Reading a nanobody interface, mutation by mutation

The surface this nanobody covers is mostly helical, with a stretch of strand alongside, and it mixes aromatic and aliphatic side chains with charged ones. It belongs to a plasmid stabilization protein from Verrucomicrobiota. All structures and outcomes here are computed, and no experiment supports the statements about binding.

Target sequence: MKPYVFHREADEEFLEALRYYARISPELGGRFYDEMEKLLGDVRKAPLRYRVIRQPVRRHLSEIFPYALFYVDRPEDVWVLAVAHFRRKPLYWTHRLG

Starting nanobody: QVQLVESGGGLVQAGGSLTLSCVASGRTSGIVAMGWFRQAPGKEREFVAAIRLLTGNTNYADSVKGRFTISRDDAKNTVYLQMNSLKPEETAVYYCAAARSVDNVSFTERYDYWGQGTQVTVSS

This is the structural model for those sequences.
Amino acid sequence: MKPYVFHREADEEFLEALRYYARISPELGGRFYDEMEKLLGDVRKAPLRYRVIRQPVRRHLSEIFPYALFYVDRPEDVWVLAVAHFRRKPLYWTHRLG
Amino acid sequence: QVQLVESGGGLVQAGGSLTLSCVASGRTSGIVAMGWFRQAPGKEREFVAAIRLLTGNTNYADSVKGRFTISRDDAKNTVYLQMNSLKPEETAVYYCAAARSVDNVSFTERYDYWGQGTQVTVSS
Repeated sequence: MKPYVFHREADEEFLEALRYYARISPELGGRFYDEMEKLLGDVRKAPLRYRVIRQPVRRHLSEIFPYALFYVDRPEDVWVLAVAHFRRKPLYWTHRLG
Repeated sequence: QVQLVESGGGLVQAGGSLTLSCVASGRTSGIVAMGWFRQAPGKEREFVAAIRLLTGNTNYADSVKGRFTISRDDAKNTVYLQMNSLKPEETAVYYCAAARSVDNVSFTERYDYWGQGTQVTVSS
């Protein structure tokens, strides 16, 4: 599968979300982790499949948690810019491109 | 129910390089971070490096930054520690550890599983 890299702030967002669900229950935390791994796998297998939100950034939505992966398909890797809750302000991650 | 097996330790001269490996087996689902600690005789076990397995984010002790690199395989059940420019004071038993939590990966108490350790000896 295509290599990937997380932006530091995307890593922090993943960590915060995982803590939130794990505090509710270890099982729910595990399900969130598995879902994020699934979304990442989907993107790695088909980086161009998911909707372009704002060139060059694409979004892949979870069907079971209110979260999405925002990413860029680069020649060498998939760059994960954000692990974003649906209620976050649109385009809040744009500074990460710079 | 998770077993961690280190390999790659040994004797190396100062300025040399060594690569440690750690393979996790058993019920490895739920392991979210892996790391390396070391313990010299008469000292407390100290943090060396850690990696969050899904995101690949790494953390290093200040004493090893720029010289050591932690990485993982694509299957996320093996981690490596590439150690370059080794110093005699880095002689220690190096332990692999695995955690079900990503919090405070530099603290020993956050790790749920430990290997038996591999000796690294750096001669002057």

Numbering runs sequentially along each chain, with no antibody numbering scheme.

In the starting model, the binder's CDR2 loop reaches the target's Tyr4, Phe6, Asp11, Phe14, Tyr33, Met36 and Glu37. CDR1 also meets Tyr33, while CDR3 covers Leu15, Leu18 and Arg19. The framework contacts the target's Tyr4 and Arg44. Each candidate is made from the best design so far and compared with it. Mutations always refer to the binder.

What does L54I/N57K/D103S, spanning CDR2 and CDR3, do? Prediction: it is expected to reduce affinity sharply. In the starting design, Leu54 lies against the target's Phe14, Tyr33, Met36 and Glu37, Asn57 touches Asp11, and Asp103 forms a salt bridge with Arg19. Serine cannot supply that charge, but the candidate has no reliable docked structure, and the three effects cannot be separated.

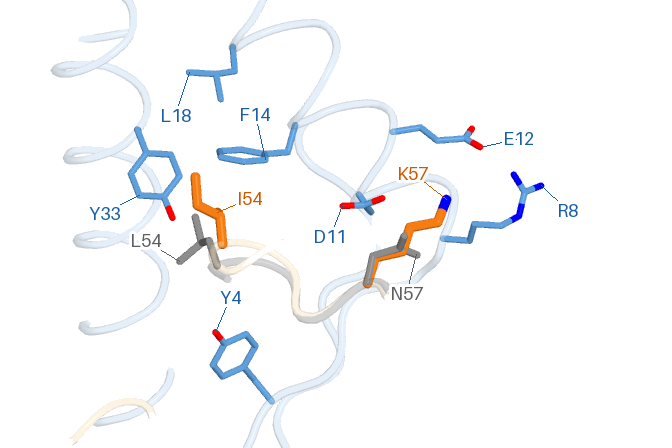
L54I and N57K laid onto the earlier pose near the target's Asp11, Phe14 and Tyr33, with old side chains gray, new ones orange and target residues blue. Each close-up shows one of several predicted models, with close polar atoms joined by dashes; the text follows the consensus of the predictions, so the two can differ.

How does L53Y in CDR2 fare? Prediction: it is strongly disfavored by the calculation. Leu53 only grazes the target's Tyr4 and Tyr33, yet with tyrosine here the binding arrangement becomes uncertain. Such marginal contacts do not explain the loss.

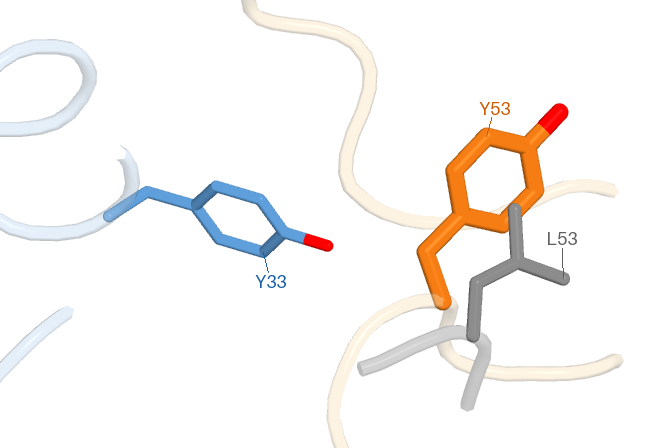
L53Y beside the target's Tyr33.

What about N57S, also in CDR2? Prediction: it is predicted to strengthen binding. Asn57 merely rests against the target's Asp11, whereas Ser57 forms a hydrogen bond with it. The short side chain probably places its hydroxyl well for the carboxylate. N57S is carried forward.

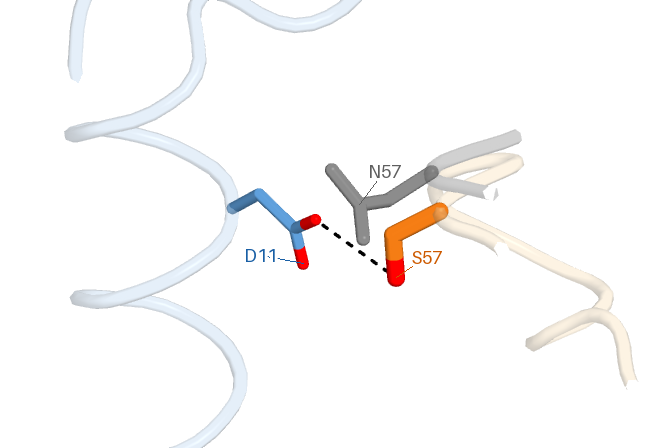
N57S beside the target's Asp11.

What follows from V32G/L54F/T55H, in CDR1 and CDR2? Prediction: it is predicted to impair binding severely. Glycine removes the side chain that touches the target's Tyr33, while two rings replace the residues lying against Phe14. Lost contact and crowding are both plausible, but the model yields no dependable complex to distinguish them.

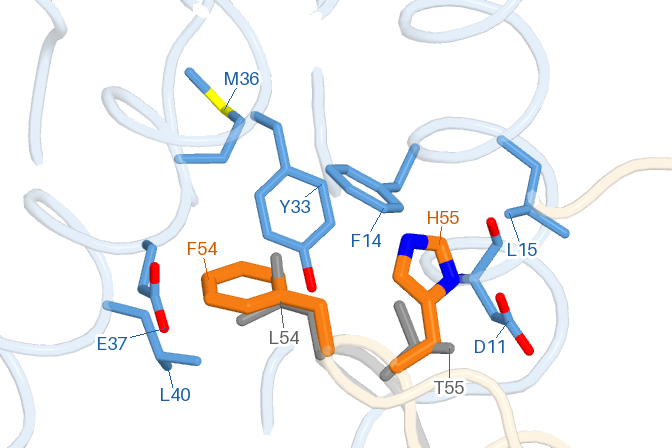
L54F and T55H laid onto the earlier pose near the target's Asp11, Phe14 and Tyr33.

What happens with D103E in CDR3? Prediction: it is expected to reduce affinity. Glu103 keeps the salt bridge with the target's Arg19 but loses the close packing that aspartate has with it. The extra methylene may make the fit looser even though the charge is unchanged.

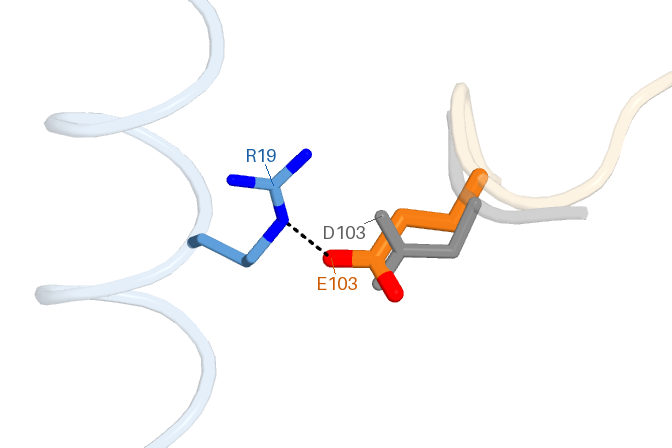
D103E beside the target's Arg19.

How does V32K in CDR1 compare? Prediction: computed binding is about the same. Lysine touches the target's Tyr33 as valine does, perhaps through its hydrocarbon stem, and its charge finds no partner. Val32 stays.

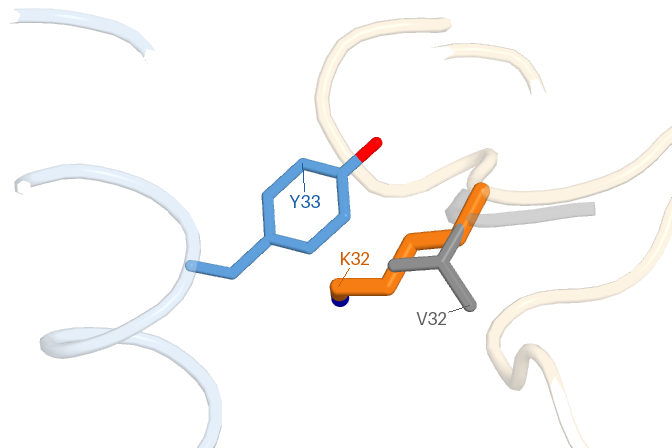
V32K beside the target's Tyr33.

What does L53G do? Prediction: it is predicted to weaken binding greatly. Glycine gives up only faint contacts with the target's Tyr4 and Tyr33, yet the nanobody can no longer be placed with confidence. Since both tyrosine and glycine fare badly, Leu53 may support the shape of CDR2.

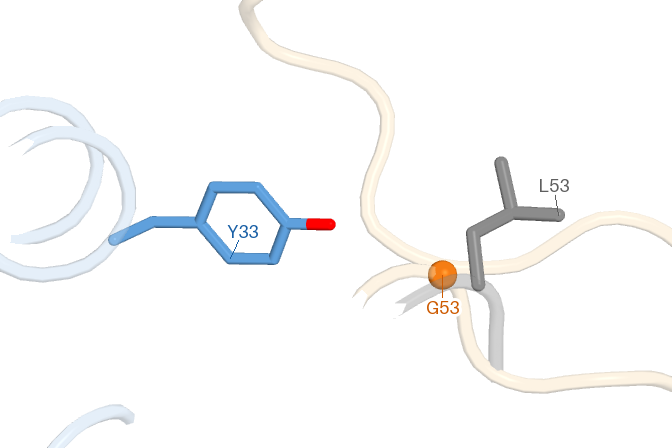
L53G beside the target's Tyr33.

And V32Y? Prediction: it is expected to enhance affinity. The partner remains the target's Tyr33, so no new contact accounts for the gain. A larger, uncharged side chain may cover that aromatic surface better than valine or lysine does. V32Y joins N57S in the best design so far.

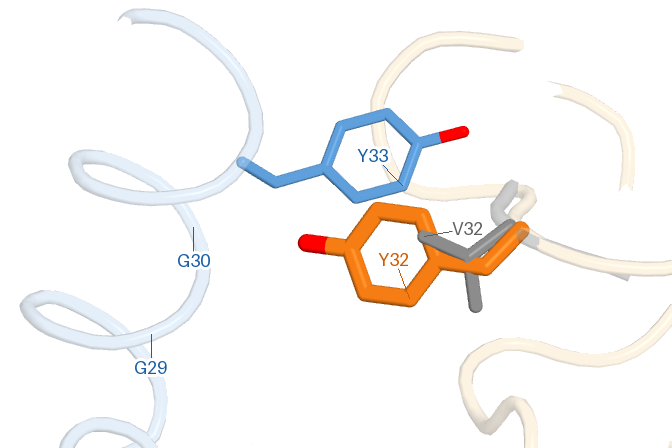
V32Y near the target's Gly29, Gly30 and Tyr33.

What is the effect of L54K? Prediction: the calculation disfavors it heavily. Leu54 sits against the target's Phe14, Tyr33 and Glu37 and makes a backbone hydrogen bond to Tyr4. The lysine version has no trustworthy docking. Despite the nearby glutamate, burying a charge among aromatic rings is likely to be costly.

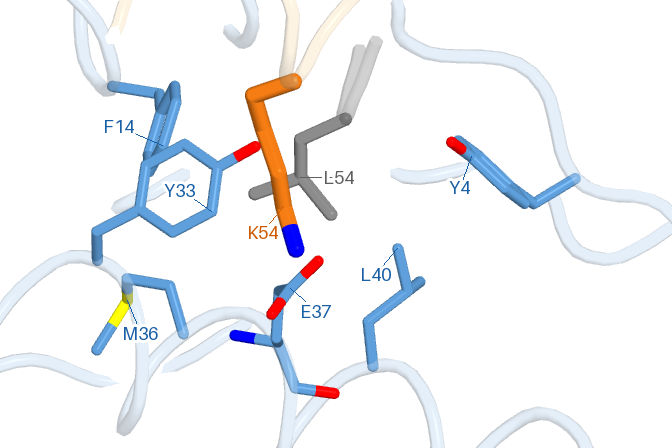
L54K among the target's Tyr4, Phe14, Tyr33, Met36, Glu37 and Leu40.

Where does Y32M leave the design? Prediction: expected affinity is essentially unchanged. Methionine keeps the contact with the target's Tyr33, which suggests that a sizeable uncharged side chain is enough and a ring is optional. Tyr32 is retained.

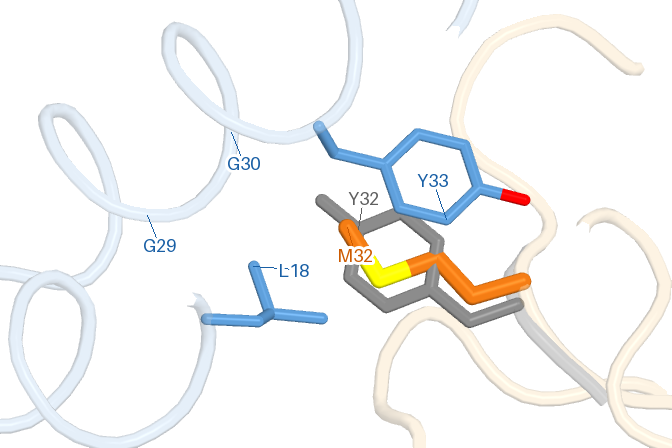
Y32M near the target's Leu18, Gly29, Gly30 and Tyr33.

What comes of I31W/L54Y/S57F, across CDR1 and CDR2? Prediction: it is predicted to impair binding substantially. Trp31 makes a backbone hydrogen bond to the target's Tyr33, which Ile31 only brushes. Tyr54 adds Phe6, Met36 and Leu40 to leucine's partners, and Phe57 spreads over Phe6, His7, Arg8 and Asp11 but loses serine's hydrogen bond.

Elsewhere, the binder's Arg52 gains a salt bridge with Asp11, Tyr32 shifts from the target's Tyr33 to Leu15, and Asp103 loses its packing against Arg19. The added bulk may push the interface out of register, though no single mutation can be blamed. More contacts need not mean a better fit.

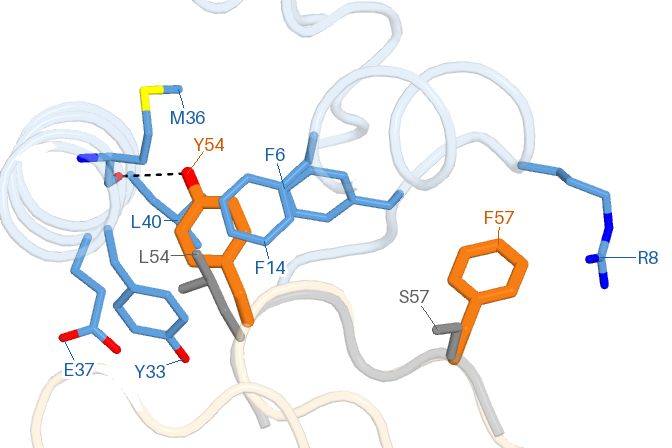
L54Y and S57F near the target's Phe6, Arg8, Phe14, Tyr33 and Met36.

How does T55D in CDR2 turn out? Prediction: a steep drop in affinity is expected. Thr55 nestles against the target's Phe6 and Phe14 and forms a hydrogen bond with Asp11. Aspartate would bring a negative charge next to that carboxylate and two nonpolar rings, which may be why no well-defined complex emerges.

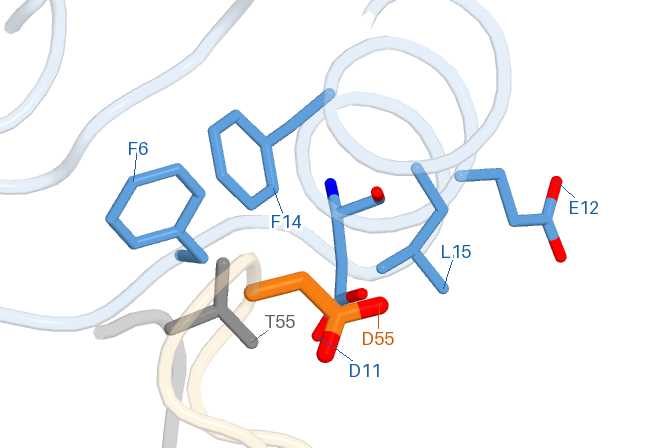
T55D laid onto the earlier pose near the target's Phe6, Asp11 and Phe14.

What about T55S? Prediction: it is predicted to weaken binding markedly. Serine keeps the hydrogen bond to the target's Asp11 and the contact with Phe6, but no longer reaches Phe14. Threonine's methyl group therefore seems important, and the hydroxyl alone is not enough.

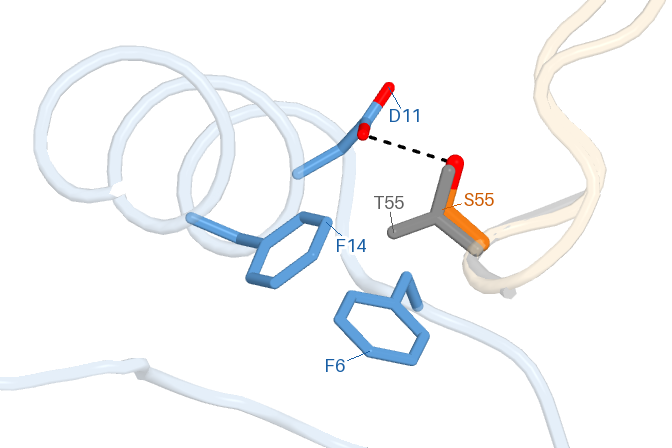
T55S beside the target's Phe6, Asp11 and Phe14.

What does I31P/R52L/D103F, with one mutation in each CDR, do? Prediction: it is strongly disfavored by the calculation. Proline constrains the backbone at a residue that skims the target's Tyr33, leucine replaces an arginine touching Leu15, and phenylalanine removes the charge that pairs with Arg19. The modelled placement is unreliable, and any of the three could be responsible.

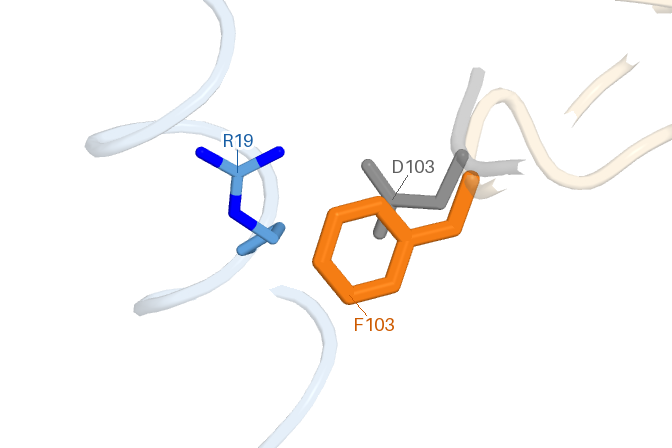
D103F laid onto the earlier pose beside the target's Arg19.

How does S57L fare? Prediction: it is predicted to impair binding. Leucine touches the target's Asp11 but cannot replace serine's hydrogen bond. The binder's Arg52 gains a salt bridge with Asp11, apparently without making up the difference. As with asparagine, simple contact here seems less useful than a well-placed hydroxyl.

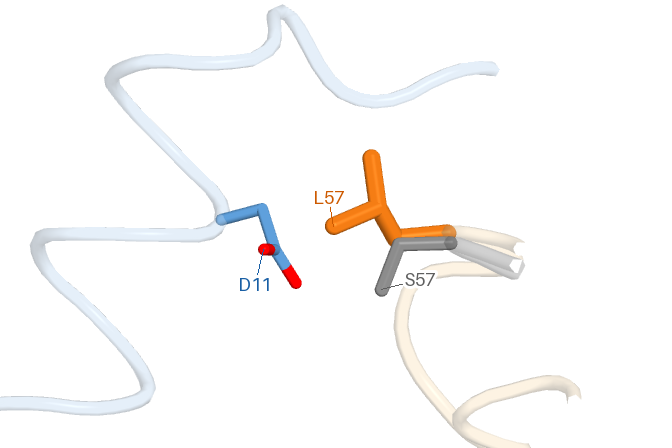
S57L beside the target's Asp11.

What happens with A99S/N104G/V105L in CDR3? Prediction: it is predicted to improve binding. None of these positions touches the target consistently, before or after, so contacts do not explain the gain. The loop's shape or flexibility may change, but the credit belongs to the set. All three are carried forward.

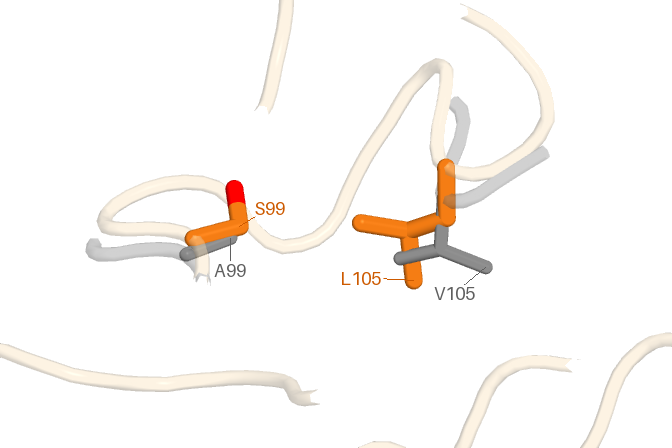
A99S and V105L, with no target residue close enough to be drawn.

What is the result of T55W? Prediction: it is expected to reduce affinity drastically. Tryptophan removes the hydroxyl that bonds to the target's Asp11 and is probably too large for threonine's place against Phe6 and Phe14. The model cannot settle on a convincing complex, and Thr55 stays.

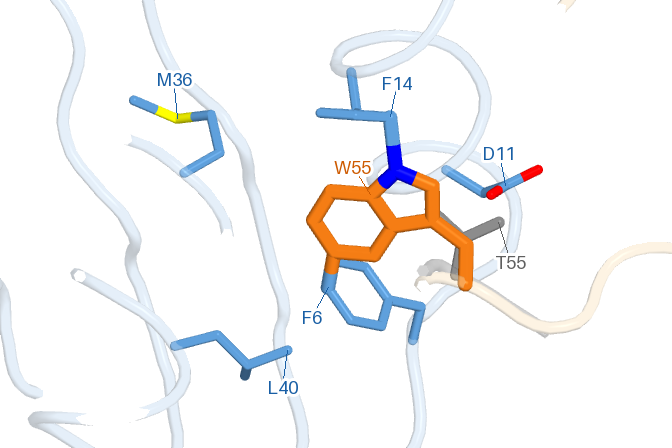
T55W near the target's Phe6, Asp11, Phe14, Met36 and Leu40.

The best design overall carries V32Y/N57S/A99S/N104G/V105L. It is predicted to bind far better than the starting nanobody, and its interface is modelled with confidence.

Final nanobody: QVQLVESGGGLVQAGGSLTLSCVASGRTSGIYAMGWFRQAPGKEREFVAAIRLLTGSTNYADSVKGRFTISRDDAKNTVYLQMNSLKPEETAVYYCAASRSVDGLSFTERYDYWGQGTQVTVSS

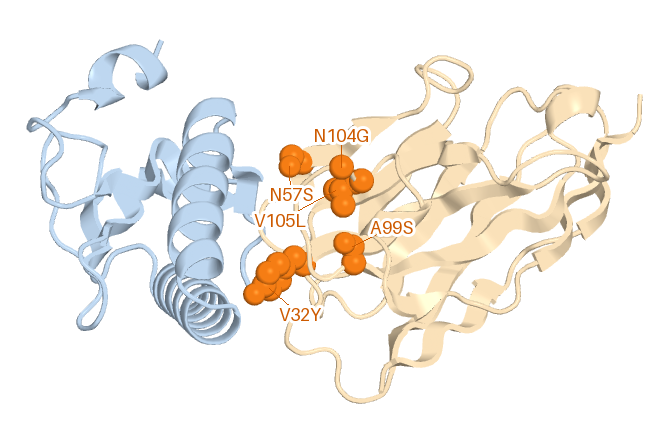
The whole final complex, with the target pale blue, the binder pale orange and side chains that differ from the start as orange spheres.

What does this target want from a binder? The predictions favor a closely fitted CDR2. Leucine at 54 gives nonpolar contact with the target's Phe14 and Tyr33. Threonine at 55 offers both a hydroxyl for Asp11 and a methyl for the aromatic patch, while serine at 57 adds another hydrogen bond to Asp11. Leucine at 53 is preferred despite its slight contact.

Around this core, the calculation favors tyrosine or methionine at 32 against the target's Tyr33, aspartate at 103 against Arg19, and Ser99, Gly104 and Leu105 together in CDR3. The binder's Val102 covers Leu15 and Leu18, and its Arg72, Asp74 and Lys76 pair with Tyr4, Arg44 and Glu37 respectively, although none of those four binder positions is varied here.

The predictions argue against lysine at 54, a smaller, bulkier or acidic residue at 55, glycine or tyrosine at 53, leucine at 57, a longer acid at 103, and several large rings added at once.